# Tuning a helical minibinder against a single-stranded DNA-binding protein

The starting design is a 71-residue minibinder that lays its third and fourth helices across the strands of its target, a single-stranded DNA-binding protein from Pseudogymnoascus.

Target sequence: MFSRTILRAPRAFATTPLRAFSTTPARPLAKLQLIGHLAGAPELTATSTGSEIVKYSLATSSGPRDNRQTSWWNVAAFIEAGPRRDFLLALDKGTLVYVEGDARMDQYTDAEGKERRALNVVHRSVEILKRPTSSEE

Starting design: GDEYEELKRYLKSAKFDSEEEVEEALELIREISPKAAEIAKIFLYAYYEQGSEEILETMLKKLKEFFEEEQ

The predicted pose of the binder on its target:
Amino acid sequence: MFSRTILRAPRAFATTPLRAFSTTPARPLAKLQLIGHLAGAPELTATSTGSEIVKYSLATSSGPRDNRQTSWWNVAAFIEAGPRRDFLLALDKGTLVYVEGDARMDQYTDAEGKERRALNVVHRSVEILKRPTSSEE
Amino acid sequence: GDEYEELKRYLKSAKFDSEEEVEEALELIREISPKAAEIAKIFLYAYYEQGSEEILETMLKKLKEFFEEEQ
């Protein structure tokens, strides 16, 4: 409802405070949708403050069939202990997944003092699209 | 309200053996909703590449959620 109202520029703009307050759908955002294979099993890791996060990497493929390129994506999930976290930790290397997340560009200084930028993905959701092929089955 | 159900029937019966067939499906979805076509694109190309039926089922789930949210 409100997104269509924003897109259609309803009249009486200046006198509609309910629309201005009830949600903030127009704020800037950086979202990613990724389909790729897990490069390894997701791992539970402690942050410097002792909080727990789950980290994993995705491999995505793009380009023509005769010249495929692989991109690698670092994903961090800030999920409390529970069934959602257990599901993520149970995924196997090579699983094809659909991931929704937020893109974050972090700056850091490398060992030589040079400023670098890294793209990190903050996990929002995952869906299994294809389990790894088992040679025993 | 039956736009999703008609689209679901089409997508389950369509073939995606070529990029042309993927683009044809995307054009049909785009006529219904450009946003729905953006959602579907990543899944249809993945299905063309990987062939997993879970890809199509996940796409349909996301499209269903999208049409329910637009109402």
């Amino acid at each position: 409802m409100f997104s269509r109202t924003i897109l259609r520029a309803p009249r009486a703009f200046a006198t509609t405070p309910l629309r201005a307050f009830s949600t903030t759908p127009a704020r800037p955002l950086a979202k990613l949708q990724l389909i790729g294979h897990l490069a390894g099993a997701p791992e539970l890791t402690a942050t410097s403050t002792g909080s727990e996060i789950v980290k994993y990497s995705l491999a995505t493929s793009s380009g023509p069939r005769d010249n495929r390129q692989t991109s690698w994506w670092n994903v961090a999930a800030f999920i409390e202990a529970g069934p959602r976290r257990d599901f993520l930790l149970a995924l196997d290397k090579g699983t094809l997944v659909y991931v929704e997340g937020d893109a974050r560009m972090d700056q850091y200084t490398d060992a030589e003092g040079k400023e670098r930028r890294a793209l990190n993905v903050v996990h929002r959701s995952v869906e299994i699209l294809k389990r790894p092929t088992s040679s025993e089955e | 309200g039956d736009e999703y159900e008609e689209l679901k029937r089409y997508l389950k019966s369509a073939k995606f053996d070529s990029e042309e067939e993927v683009e044809e499906a995307l054009e049909l979805i785009r006529e219904i909703s450009p946003k729905a076509a953006e959602i579907a694109k990543i899944f249809l190309y993945a299905y063309y590449e990987q062939g997993s039926e879970e890809i199509l089922e996940t796409m349909l789930k996301k499209l269903k959620e999208f049409f329910e949210e637009e109402q």

On binder helix 3, I42, F43 and A46 gather around target I35, while Y48 and E49 reach the target's loop residues R65 and R68. Binder Q50 and S52 form hydrogen bonds near the turn between the helices. On helix 4, E54, I55 and T58 cover target L129, and K61 and K62 pair with target E127 and E100.

All structures and effects here are computed, with outcomes judged from interface scores rather than by experiment. Each trial modifies the best design so far, and residues belong to the binder unless labelled as the target's.

## Helix 3 and the turn that follows it

Trial 1 substitutes F to V at position 43, E to A at position 49, S to Q at position 52 and I to M at position 55. The variant is a far poorer predicted binder. The original residues supply hydrophobic packing, a salt bridge to target R68 and a hydrogen bond to the backbone of target L129. Their replacements cannot be placed reliably, and no single substitution can be blamed.

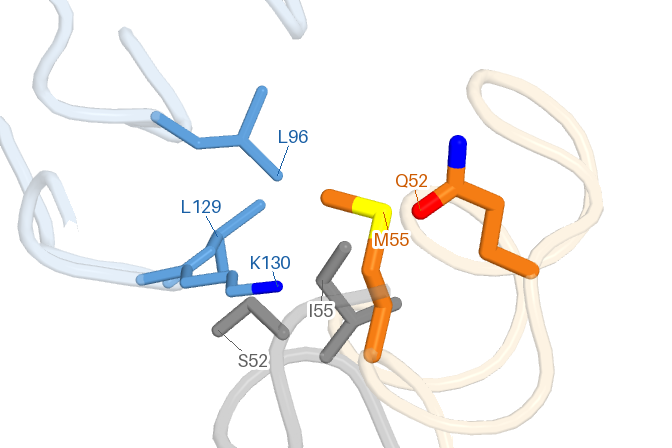
I to M at position 55 and S to Q at position 52 near target L96, L129 and K130, with old side chains gray, new ones orange and target residues blue. Only one of the repeated predictions is pictured each time, with dashes for its possible hydrogen bonds; some don't hold up in repeat predictions, and the text doesn't count them.

Trial 2 changes F to L at position 43, Y to F at position 48, S to Y at position 52 and E to L at position 70. Predicted affinity is about the same, and the starting design stays. L43 still meets target I35 and Y98, but F48 lets go of target R65. Y52 rests against target L96 and K130 in a shifted pose that lacks the hydrogen bonds from positions 50 and 52. New contacts, including a salt bridge from K62 to target E127, may offset the losses.

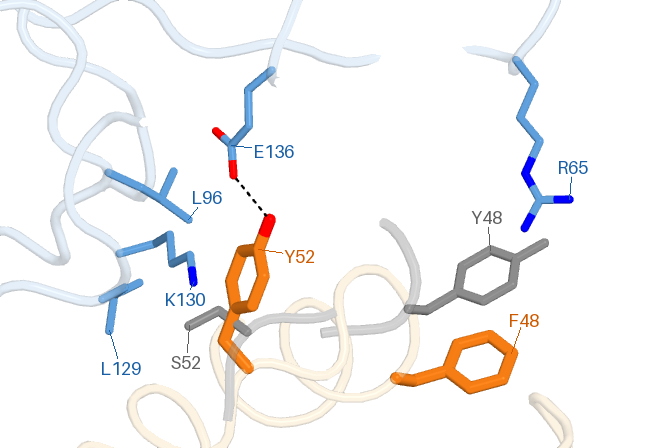
S to Y at position 52 and Y to F at position 48, with target R65, L96, L129 and K130.

Trial 3 pairs F to N at position 43 with S to T at position 52, and the predicted effect is strongly negative. No dependable bound arrangement emerges. A small polar amide is plausibly a poor replacement for a ring lying against target I35 and Y98, although the branched threonine may also disturb the turn.

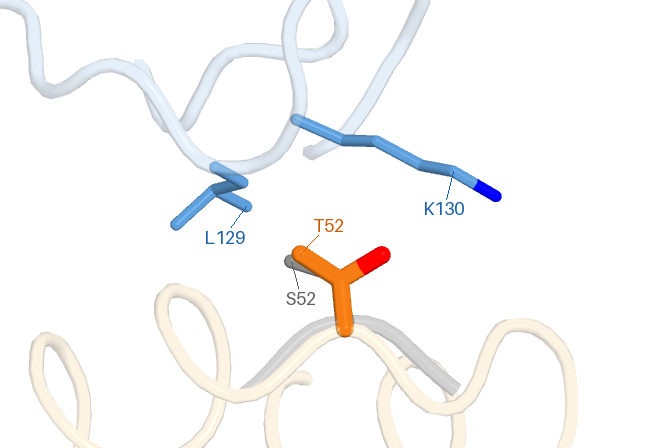
S to T at position 52, overlaid on the earlier pose beside target L129 and K130.

In trial 4, S to Q at position 52 and I to M at position 55 are expected to reduce affinity sharply. These two substitutions from trial 1 are thus enough to leave the binding mode uncertain. Glutamine may be too long to reproduce serine's hydrogen bond, and flexible methionine may fit target L96 and L129 less well than isoleucine.

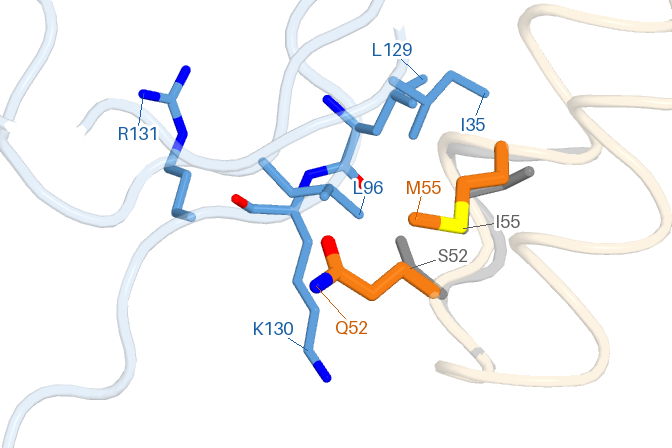
S to Q at position 52 and I to M at position 55, overlaid on the earlier pose near target L96, L129 and K130.

Trial 5 changes I to L at position 42 and Q to Y at position 50, giving a better predicted binder. Where I42 touches target L34 and I35, L42 reaches target Q33, I35 and Y98. Y50 keeps the contact with target L96 and the backbone hydrogen bond to target K130, and adds packing against target H37. Either substitution could help by covering more surface, and both are carried forward.

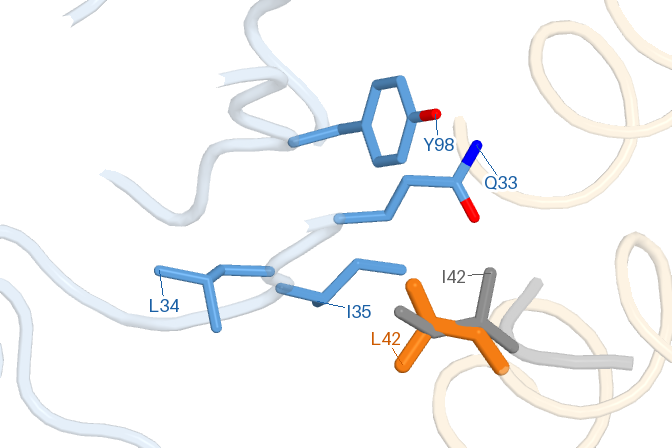
I to L at position 42 among target Q33, L34, I35 and Y98.

Trial 6 combines F to V at position 43 with Y to E at position 50. The result is far inferior by the score, and its placement on the target is unresolved. Two aromatic rings disappear at once, one from target I35 and Y98 and the other from target H37 and L96, so this trial alone cannot say which matters.

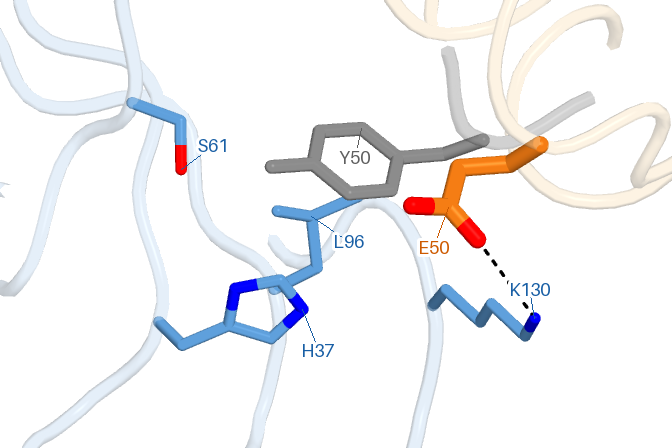
Y to E at position 50, with target H37, S61, L96 and K130.

Trial 7 repeats Y to E at position 50, now with E to D at position 27. Predicted affinity is essentially unchanged, and neither is kept. E50 gives up target H37 but forms a salt bridge with target K130, apparently an even trade, while position 27 lies outside the interface. This points to V43 as the likely problem in trial 6: valine may be too short for a space that phenylalanine or leucine can fill.

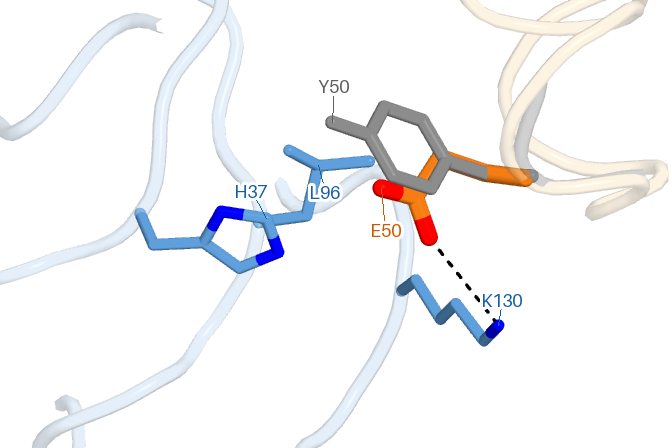
Y to E at position 50 near target H37, L96 and K130, with the old binder overlaid on the new pose.

## Packing against the target's strands

Trial 8 substitutes E to G at position 3 and T to V at position 58, which is expected to enhance affinity. In the best design so far, T58 touches only target L129, whereas V58 also lies against target E127. Exchanging a hydroxyl for a methyl preserves the shape and should suit the neighbouring leucine. Position 3 makes no lasting contact, so valine is the likelier contributor, though it is not tested alone. Both substitutions are kept.

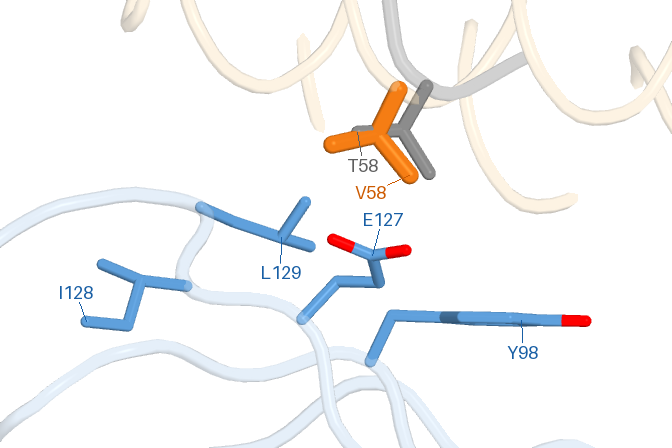
T to V at position 58 beside target Y98, E127, I128 and L129.

Trial 9 changes S to D at position 52 and E to A at position 69. This variant is expected to be a much weaker binder. Position 69 is away from the interface, but D52 loses the hydrogen bond to the backbone of target L129, and Y50 loses its backbone bond to target K130. A new salt bridge from K62 to target E127 does not appear to compensate. Since trial 2 tolerates losing both bonds, their value probably depends on the surrounding contacts.

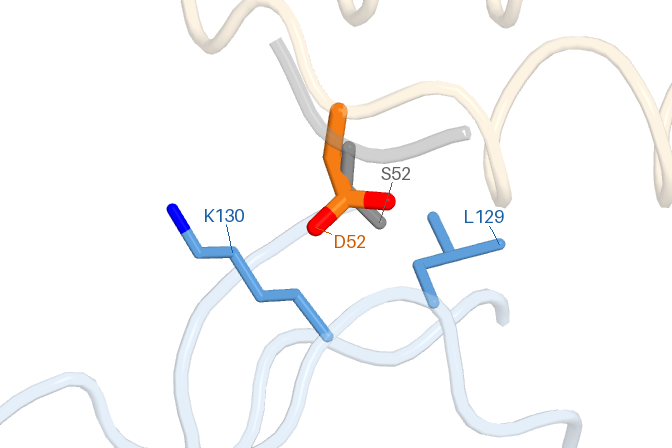
S to D at position 52 next to target L129 and K130.

Trial 10 introduces A to F at position 46, Y to Q at position 48, I to E at position 55 and K to R at position 62. The predicted effect is heavily negative. Without a trustworthy model of the complex, the causes are conjecture: a ring may crowd target I35 where alanine fits, and glutamate brings a charge to the nonpolar surface of target L96 and L129.

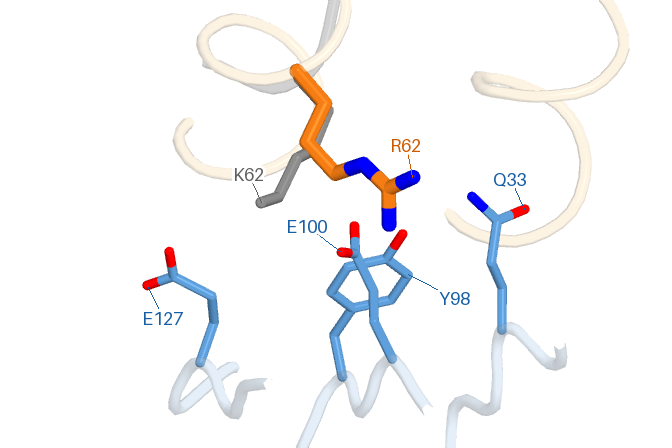
K to R at position 62, overlaid on the earlier pose with target Q33, Y98, E100 and E127.

In trial 11, L to H at position 42 and E to G at position 54 yield a much poorer predicted binder. Leucine's contacts with target Q33, I35 and Y98 dwindle to histidine grazing target I35, and G54 hardly reaches target L129. Both helices lose packing, and glycine may also make helix 4 less stable.

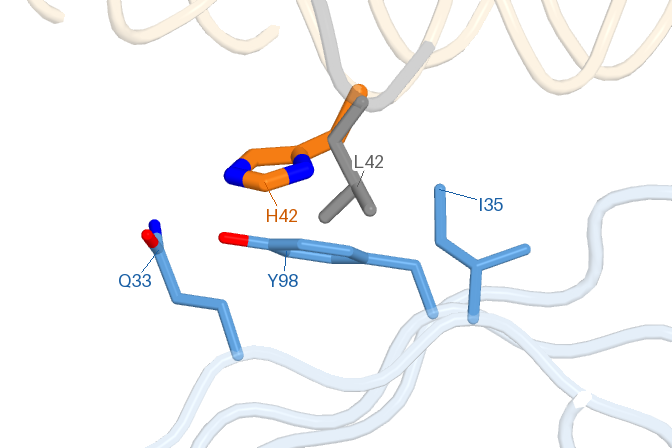
L to H at position 42, with target Q33, I35 and Y98.

Trial 12 changes F to Y at position 43, A to L at position 46, I to N at position 55 and K to R at position 62. By the score it is greatly inferior, and it finds no well-defined seat on the target. Like trial 10, it enlarges the residue facing target I35, makes position 55 polar and alters the partner of target E100. Any of these could contribute, as could the added hydroxyl at position 43.

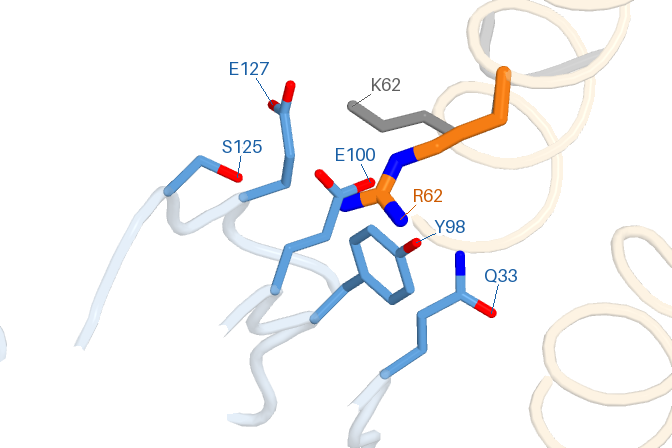
K to R at position 62, overlaid on the earlier pose near target Y98, E100, S125 and E127.

Trial 13 pairs L to K at position 42 with I to F at position 55. Together they are expected to reduce affinity greatly. The new contacts cannot be read with confidence, but lysine would bring a charge to target I35 and Y98, and phenylalanine may be too bulky against target L96 and L129.

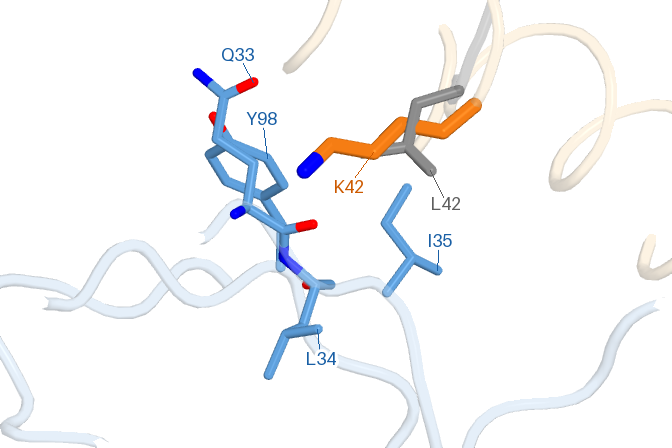
L to K at position 42, overlaid on the earlier pose among target Q33, L34, I35 and Y98.

Trial 14 substitutes E to L at position 54 and I to V at position 55. The predicted effect is neutral, so the best design so far stands. Both new residues lie against target L129, although the shorter V55 no longer reaches target L96. A smaller branched hydrophobic residue seems acceptable at position 55, at least with leucine beside it.

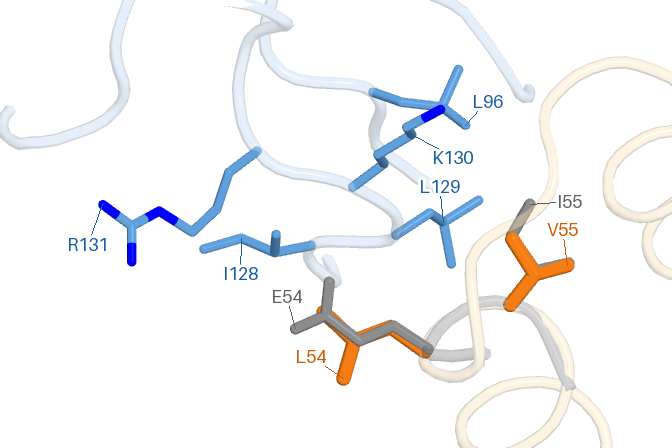
E to L at position 54 and I to V at position 55, with target L96, I128, L129 and K130.

Trial 15 changes A to Y at position 46 and I to Y at position 55, and a far weaker binder is expected. The model offers no convincing placement. Large rings facing target I35, L96 and L129 may hold the helices away from a surface that alanine and isoleucine approach closely.

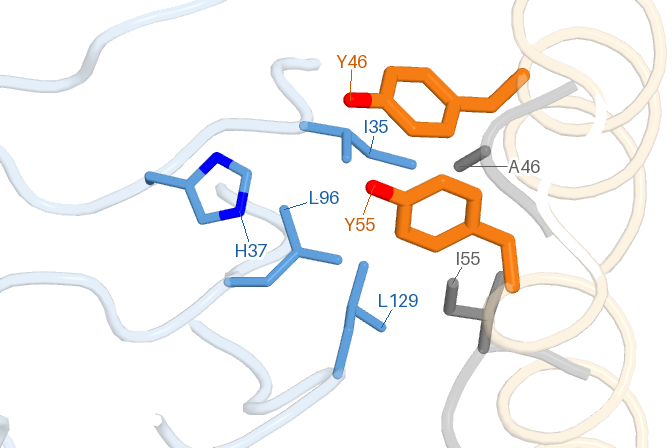
I to Y at position 55 and A to Y at position 46 near target I35, H37, L96 and L129.

Trial 16 combines Y to A at position 48 with I to Q at position 55. It is a much poorer predicted binder. A48 loses tyrosine's contact with target R65. Q55 still touches target L96 and L129, but an amide against two leucines is probably less favorable than a hydrocarbon. Trial 2 tolerates losing the contact at position 48, which makes glutamine the likelier cause.

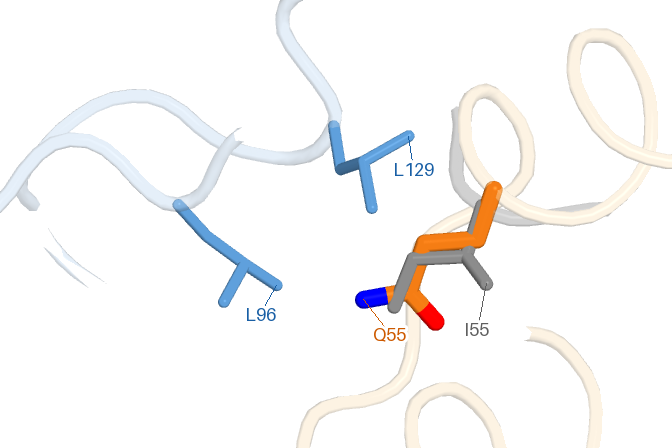
I to Q at position 55 against target L96 and L129.

## The charged rim of the interface

Trial 17 introduces E to I at position 6, S to D at position 52, E to R at position 54 and F to H at position 66. The variant is inferior by the score. D52 again loses the hydrogen bond to target L129, which may explain the decline even though K62 gains a salt bridge to target E127. R54 simply rests on target L129 as glutamate does, and positions 6 and 66 make no lasting contact.

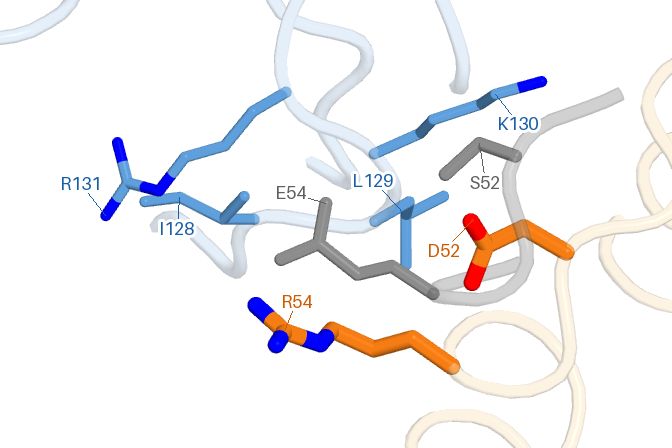
E to R at position 54 and S to D at position 52, with target I128, L129, K130 and R131.

Trial 18 introduces I to L at position 39, E to D at position 49, E to R at position 54 and F to H at position 66. It is expected to be a stronger binder, and all four are carried forward. D49 pairs with target R65 as well as R68. R54 keeps its contact with target L129, adding a salt bridge to target E127 and a hydrogen bond to the backbone of target I128. L39 only brushes target Q33 and Y98, and H66 stays off the interface. Better charge pairing is a plausible explanation, though no substitution is isolated.

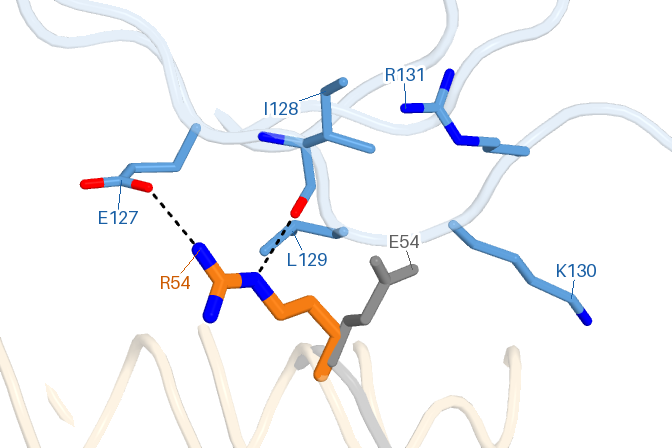
E to R at position 54 alongside target E127, I128, L129, K130 and R131.

Trial 19 changes E to G at position 31 and S to D at position 52. Predicted affinity scarcely moves, and neither is adopted. Position 31 is outside the interface. D52 loses serine's hydrogen bond, while R54 leaves target E127 and comes near the like-charged target R131. New packing of L39 against target Y98 and F43 against target L129 may compensate, suggesting that the cost of D52 depends on its setting.

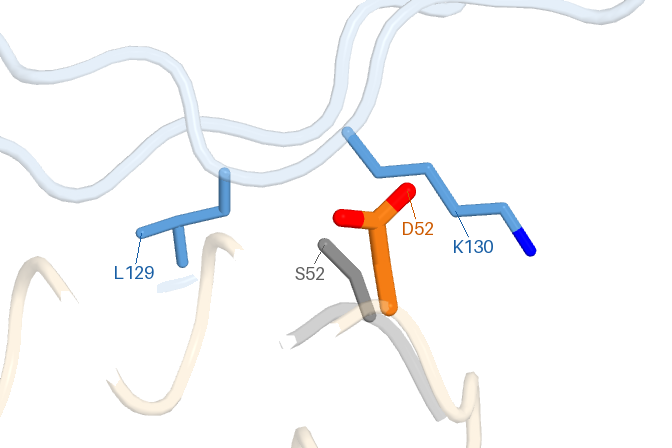
S to D at position 52, with target L129 and K130.

## The whole interface

The best design overall comes from trial 18 and is a far better predicted binder than the start. It carries L42 and Y50 from trial 5, G3 and V58 from trial 8, and L39, D49, R54 and H66 from trial 18.

Final design: GDGYEELKRYLKSAKFDSEEEVEEALELIREISPKAAELAKLFLYAYYDYGSERILEVMLKKLKEHFEEEQ

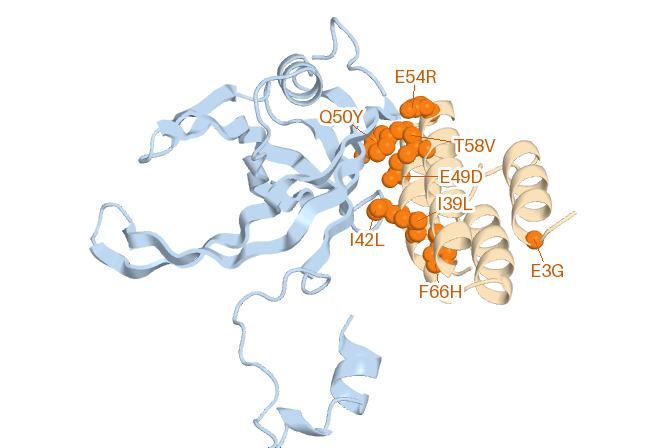
The final complex, with the target pale blue, the binder pale orange and side chains that differ from the start as orange spheres.

The predictions favor a closely fitted hydrophobic centre over target I35, L96, Y98 and L129. That means leucine at position 42, phenylalanine or perhaps leucine at 43, small alanine at 46, isoleucine or perhaps valine at 55, and valine at 58.

Around that centre they favor complementary charges: an acidic residue at position 49 for target R65 and R68, and basic residues at 54, 61 and 62 for target E127 and E100. Position 50 accepts tyrosine for packing or glutamate for a salt bridge. Serine is the safest choice at 52, where it bonds to the target's backbone.

The changes to avoid, each seen only alongside other substitutions, are polar or charged residues at positions 42 and 55, short or polar ones at 43, and bulky ones at 46 and 55. For predicted affinity, this target favors nonpolar side chains of matching size in the middle, with charges kept to the rim where they have partners.